# Designing an antibody Fv against a FeoA family protein

The target was a FeoA family protein from Paratractidigestivibacter sp.

Target sequence: MAMEAVMGGVVAKPQAQAPATVSGALPLAMLGEDEVATVCRVKGSSELRKHLSDLGLVEGAQVKVISRVDGDVIVNVKGARLALNRAMSSHVMVSL

Starting Fv, with heavy (HC) and light (LC) chains each numbered sequentially: VH: QVQLQESGPGLVKPSETLSLTCSVSGGSIRGFLWTWIRQPPGKGLEWVGYISHRGLTEYNPSLKSRITISVAPSKNHFSLELTSMTAADTAVYYCARSGDENPFSLDYWGQGTLVTVSS VL: DIVMTQSPVSLPVTPGEPASISCNSSQSLLDPFADPLFDWYLQKPGQSPKLMIYLVSNRDFGVPDRFSGSGSGTDFTLKISRVEAEDVGVYYCMQSLKSPFTFGPGTRVDIK

Co-folded model of the target and the binder:
Amino acid sequence: MAMEAVMGGVVAKPQAQAPATVSGALPLAMLGEDEVATVCRVKGSSELRKHLSDLGLVEGAQVKVISRVDGDVIVNVKGARLALNRAMSSHVMVSL
Amino acid sequence: QVQLQESGPGLVKPSETLSLTCSVSGGSIRGFLWTWIRQPPGKGLEWVGYISHRGLTEYNPSLKSRITISVAPSKNHFSLELTSMTAADTAVYYCARSGDENPFSLDYWGQGTLVTVSS
Amino acid sequence: DIVMTQSPVSLPVTPGEPASISCNSSQSLLDPFADPLFDWYLQKPGQSPKLMIYLVSNRDFGVPDRFSGSGSGTDFTLKISRVEAEDVGVYYCMQSLKSPFTFGPGTRVDIK
């Protein structure tokens, strides 16, 4: 059985609730097939955000998940189909 | 302070179903991914699967269709059912919460509960 | 499945000295724009695992700056610049790029 849970030398982690977004926001990587959502925030480095922006993944954009395999997604954005791996799709926050 | 606590039987007979519940206190279940991980005694960690607060799941393929993970947001719980238990399923079972910056990191863990499969 | 391997299996250390742990993935975790989905966890004796480093090199809140992570592609390293007694335990790497998420087998760090 596990021993006492106290870890010496480690400052207690702050409590985080839901991400600082609209209620019920999820990473795009977590959206199911045929679900439609609106991009509410794009996270990551400025280079990653610019790349996602160039693909049409900007705040207010509508995204539909066409297919999903293990968090990799093919989506429809502004009439174009895009393939996003989990690393990229986890940085796009959406709301339904 | 957010706290995760696993609960359920510590002893399960072969071929029976394990049912575990993870209770979340001090925070909301909404907006995070909720994961089960297990650790056989003296061995490493094995990812079992996760569920979002909306009910979308991913499961470890090695556990086939024996897994059901479910979420009850109104009760601030999520649960694991694992059918057809064998000795190979003896492990400490942990529940964990997703991280803020990487939603697939496991940034907060329950204390774990030992489940033994024995006649 | 992406198989994660770690070396060494066991790492006896002297307090105040540096330590280094390697983790290798059987497939590349590289993405052109996003950091690899790769974490380090520490499981102290008798405790649950604790997230130490996420996305290769980011320390989780409260993790001392003597811990640093690096790597890319298939090769990842955790370094402790000056080992302290409370750093004892088993260190696990994990990838979350592909399902199933997989952990390395662990590296046991102990004070000699």

All structures and binding outcomes here were computed, and none was measured in an assay.

## HC CDR3 and LC CDR1

Round 1 tried HC R30N/P103Q, and the predicted interface was far less stable. HC Arg30 had made no steady contact, whereas HC Pro103 had rested on the target's Pro27 and Ser90 (residues without HC or LC are the target's). No reliable pose emerged. Losing proline's rigidity may have loosened the loop, but the two mutations could not be separated.

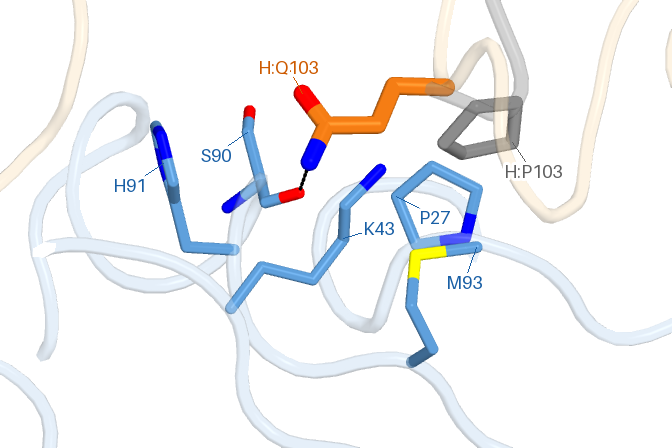
HC P103Q near target Pro27 and Ser90, with the old side chain gray, the new one orange and target residues blue. Throughout, dashed lines are the polar contacts of just the one model drawn; the discussion ignores those that don't recur across predictions.

With HC D100I/LC L37M in round 2, predicted affinity fell below that of the starting design. HC Asp100 had made a backbone hydrogen bond to Lys43, which isoleucine only grazed. LC Met37 kept leucine's contacts with Arg86 and Ala87, but the pose shifted and heavy-chain packing on Gly24, Leu26 and Ser90 was lost.

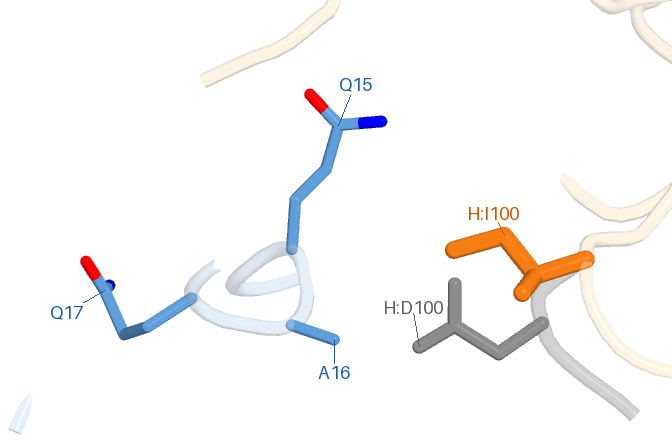
HC D100I with target Gln15, Ala16 and Gln17.

Round 3, HC F104E/LC L37Y, presumably made an inferior binder. HC Phe104 had lain against Ala29, Met30, Arg86 and Ser90. In a different pose, glutamate paired with Lys43, while LC Tyr37 traded Arg86 and Ala87 for a hydrogen bond to His91. A carboxylate probably suited the ring's partly nonpolar site poorly.

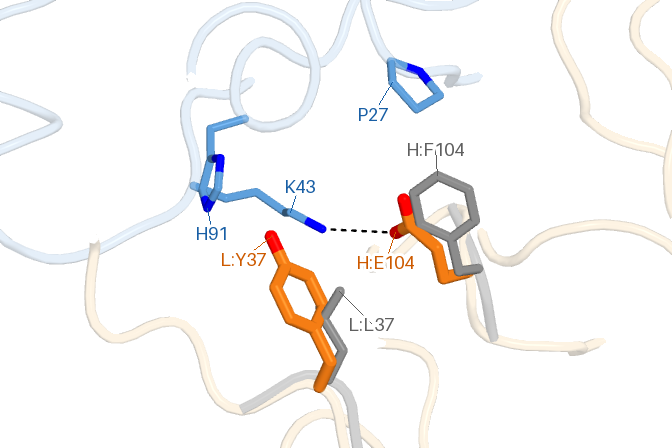
HC F104E/LC L37Y with target Pro27, Lys43 and His91, the old binder laid onto the new pose.

## The CDR2 loops and their neighbours

Round 4 brought HC G31R/E58Q, and modelled binding deteriorated. HC Glu58 had sat near the like-charged Asp70, but had also bonded to the Gly71 backbone and formed a salt bridge with Arg86. Glutamine offered only a hydrogen bond to Arg86. HC Arg31 found no steady partner where glycine had brushed Ala25, and the pose shifted.

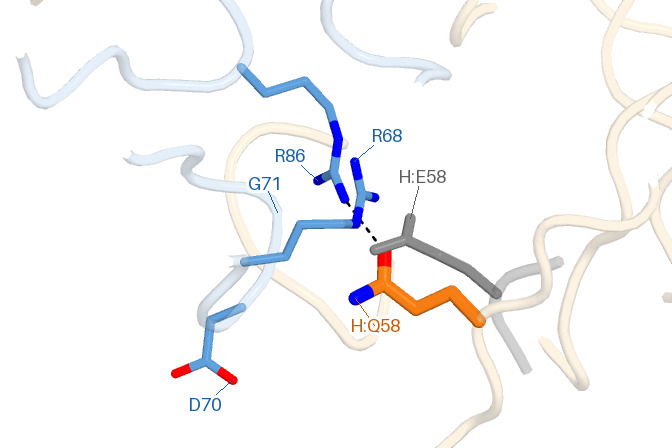
HC E58Q with target Arg68, Asp70, Gly71 and Arg86.

In round 5, LC F61Y/K98G was expected to weaken binding greatly. LC Phe61 had leaned on Lys13 and Pro14, and LC Lys98 had just reached Arg86. With no trustworthy pose, contacts could not explain the loss, though glycine may have made LC CDR3 too flexible.

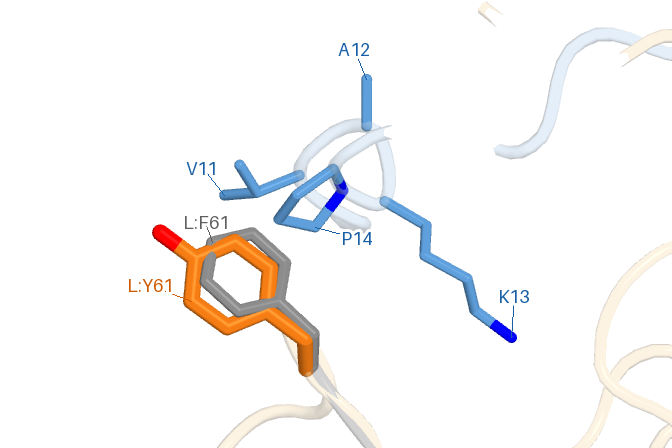
LC F61Y laid onto the earlier pose, with target Val11 through Pro14.

## The CDR3 loops and LC CDR1

The computed outcome of round 6, HC P103Y/LC S99T, was better engagement of the target. HC Tyr103 kept Pro27 and exchanged Ser90 for Met30, a natural partner for an aromatic ring. LC Thr99 added backbone and side-chain hydrogen bonds to Asp70, where serine had merely packed. Arg86 gained a hydrogen bond from HC Tyr50 but lost its bonds to HC Glu58 and LC Ser96. Either mutation could have driven the gain, and both entered the current lead.

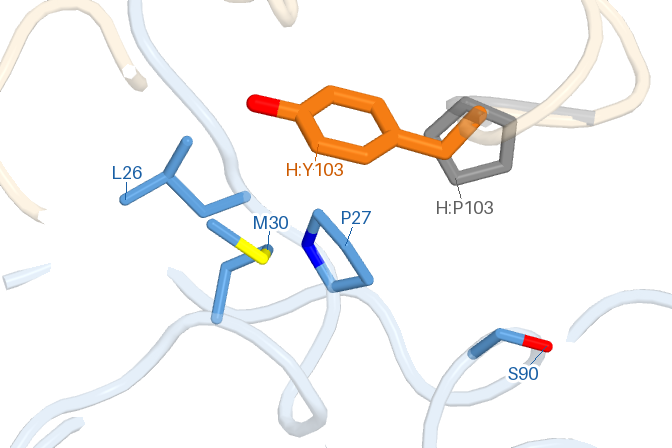
HC P103Y with target Leu26, Pro27, Met30 and Ser90.

After LC D31T/F33L in round 7, the modelled interface was about as stable as before. LC Thr31 stayed against Ala87 but lost aspartate's hydrogen bond to Asn85. LC Leu33 retained phenylalanine's contacts with Glu47, Leu48 and His51 and added Met88, suggesting that this patch did not require a ring. Neither mutation was kept.

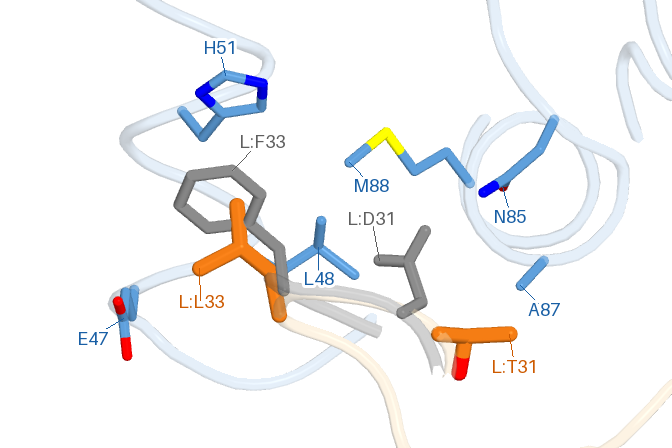
LC D31T/F33L with target Glu47, Leu48, His51, Asn85, Ala87 and Met88.

With LC D31N/K98E in round 8, predicted affinity dropped sharply. LC Asn31 also lost the Asn85 bond, and LC Leu37 left Ala87. LC Lys98 had skimmed Asp70, while glutamate skimmed Arg86. These modest changes hardly explained the drop, though reversing a charge near the acidic Asp70 and Asp72 could have been costly.

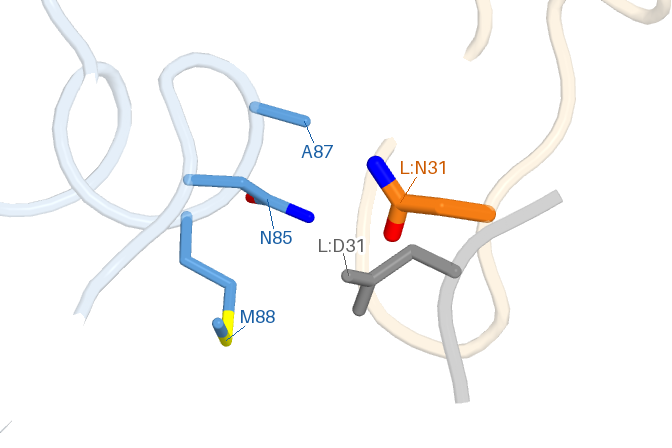
LC D31N with target Asn85, Ala87 and Met88.

Round 9, HC F32V/LC K98D, gave a binder predicted to be far inferior to the current lead. HC Phe32 and LC Lys98 had only lightly touched Ala16 and Asp70, respectively, and the variant could not be placed reliably. Every replacement of LC Lys98 had now accompanied a large loss, implicating the lysine without isolating it.

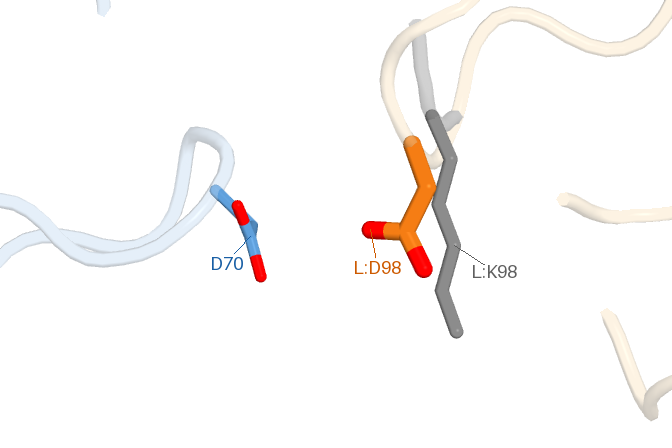
LC K98D with target Asp70.

## Around target Met30 and Arg86

Round 10 introduced HC G26R/L56G, and computed binding declined. HC Gly26 had made a backbone hydrogen bond to Gln15, which arginine scarcely reached. HC Leu56 had covered Met30 and Arg68, but glycine only grazed Met30, and HC Tyr103 lost that methionine too. A new salt bridge from LC Lys98 to Asp72 apparently did not compensate.

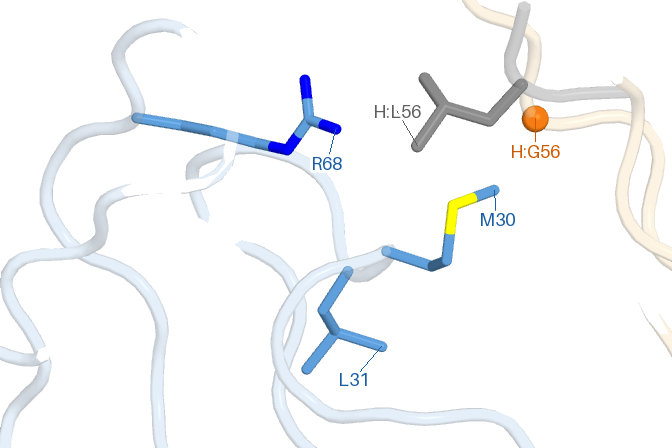
HC L56G with target Met30, Leu31 and Arg68.

In round 11, LC A34V/L97Q was expected to weaken binding. LC Val34 reached beyond Ala87 to Leu48, Met88 and His91, but LC Gln97 lost leucine's backbone hydrogen bond to Arg86. Although LC Ser96 regained one, HC Phe104, LC Asp31 and LC Leu37 each lost some packing. Valine's bulk may have displaced its neighbours.

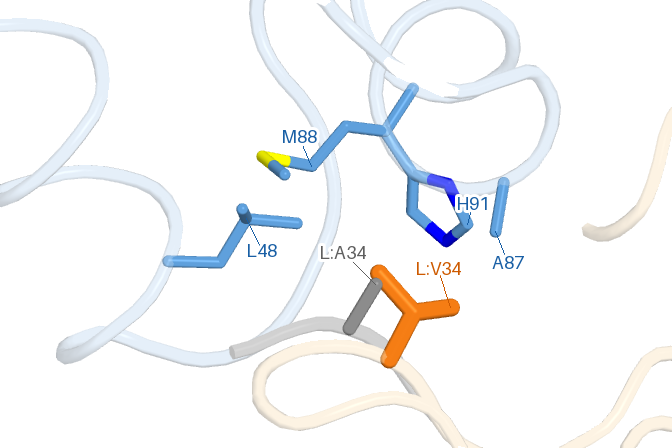
LC A34V with target Leu48, Ala87, Met88 and His91.

The predicted outcome of round 12, HC G31N/L56M, was a loss of engagement. HC Asn31 stayed peripheral, brushing Thr21, Val22 and Ala25 in a shifted pose. HC Met56 held Met30 but not Arg68, so branched leucine seemed to span that pair better than methionine or glycine.

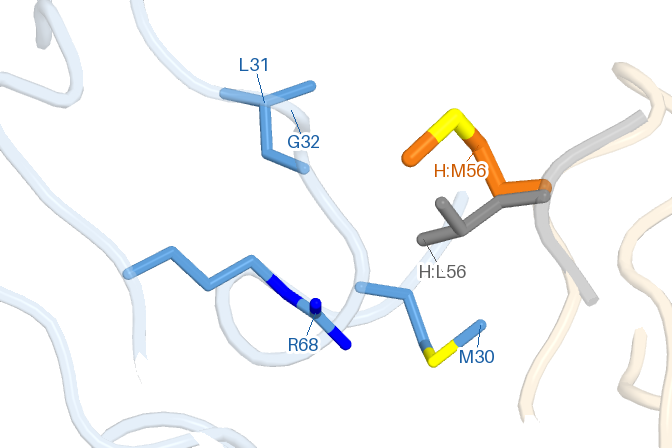
HC L56M with target Met30, Leu31, Gly32 and Arg68.

After LC L55T/S96K in round 13, the modelled interface was much less stable. LC Thr55 lost leucine's faint contact with His91. LC Lys96, like serine, hardly met Arg86, but may have brought a like charge too close. HC CDR3 also rearranged its contacts: HC Tyr103 left Pro27 and Met30 for Lys43 and His91, and HC Phe104 exchanged Ser90 for Pro27.

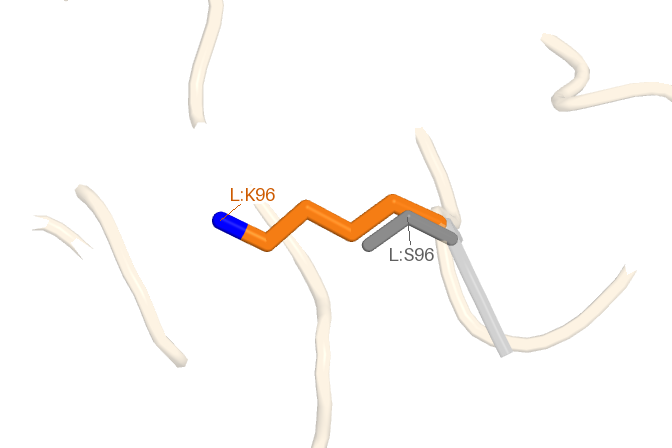
LC S96K, with no target residue close enough to draw.

## The CDR3 bases and CDR1 loops

With HC D107K/LC D31T in round 14, predicted affinity rose over the round 6 design. HC Lys107 gave up aspartate's salt bridge and backbone hydrogen bond to Lys13, and LC Thr31 kept Ala87 but not Asn85. The pose shifted, with further contacts lost at Lys13, Met30 and Ala87. The contacts therefore did not explain the gain. Both mutations joined the current lead.

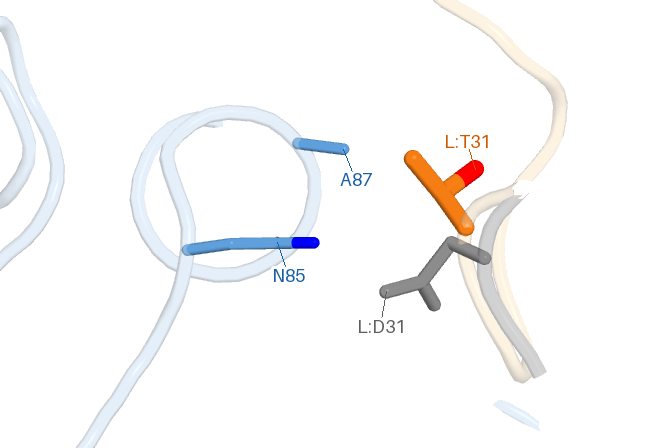
LC D31T with target Asn85 and Ala87, the old binder laid onto the new pose.

Round 15, HC G31N/LC F101D, gave a binder predicted to be superior to the current lead, and both mutations were kept. LC Phe101 had packed against Arg86, whereas aspartate formed a salt bridge with it. HC Asn31 only brushed Ala25, Leu26 and Met30, making the charge pair the likelier cause, though it was not tested alone. As the pose shifted, LC Thr99 paired backbone to backbone with Asp70, LC Leu97 met Asn85, and HC Leu33 replaced HC Tyr50 on Met30.

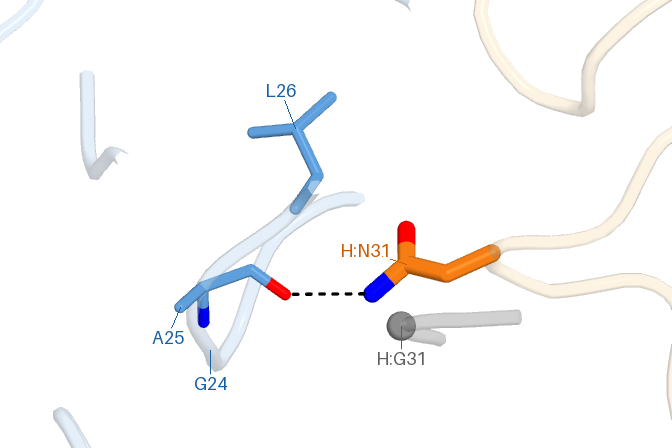
HC G31N with target Gly24, Ala25 and Leu26.

## The interface as a whole

The best design combined HC G31N/P103Y/D107K with LC D31T/S99T/F101D. It had a confidently modelled interface and was predicted to bind far better than the start.

Final sequence: VH: QVQLQESGPGLVKPSETLSLTCSVSGGSIRNFLWTWIRQPPGKGLEWVGYISHRGLTEYNPSLKSRITISVAPSKNHFSLELTSMTAADTAVYYCARSGDENYFSLKYWGQGTLVTVSS VL: DIVMTQSPVSLPVTPGEPASISCNSSQSLLTPFADPLFDWYLQKPGQSPKLMIYLVSNRDFGVPDRFSGSGSGTDFTLKISRVEAEDVGVYYCMQSLKTPDTFGPGTRVDIK

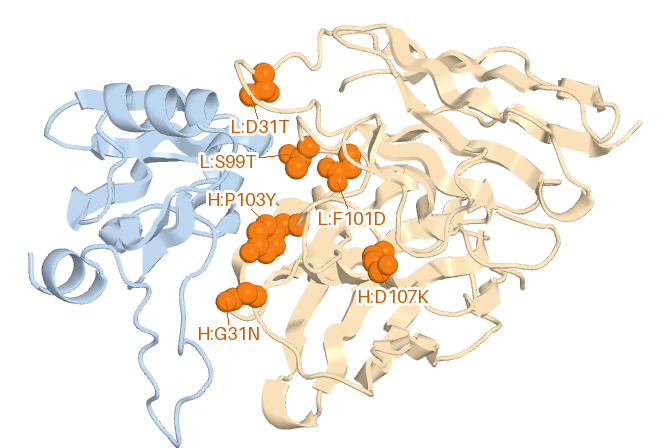
The final complex, with the target pale blue, the binder pale orange and side chains that differ from the start as orange spheres.

The predictions favored nonpolar cover over target Pro27 and Met30, from an aromatic ring at HC 103 and leucines at HC 33 and HC 56. Around Arg86 they favored packing from HC Phe104 and LC Leu37, with a carboxylate at LC 101. The acidic Asp70 to Asp72 stretch suited a hydrogen-bonding threonine at LC 99 and a lysine at LC 98. HC Arg54 and HC Glu58 supplied countercharges for Glu35 and Arg68, while the Leu48 patch accepted phenylalanine or leucine at LC 33. Contacts with Lys13 appeared dispensable.

Because mutations came in pairs, these preferences remained inferences. On that footing, the predictions argued against replacing LC Lys98 or HC Leu56, putting glutamine at HC 103 or an acid at HC 104, and adding a positive charge at LC 96 beside Arg86.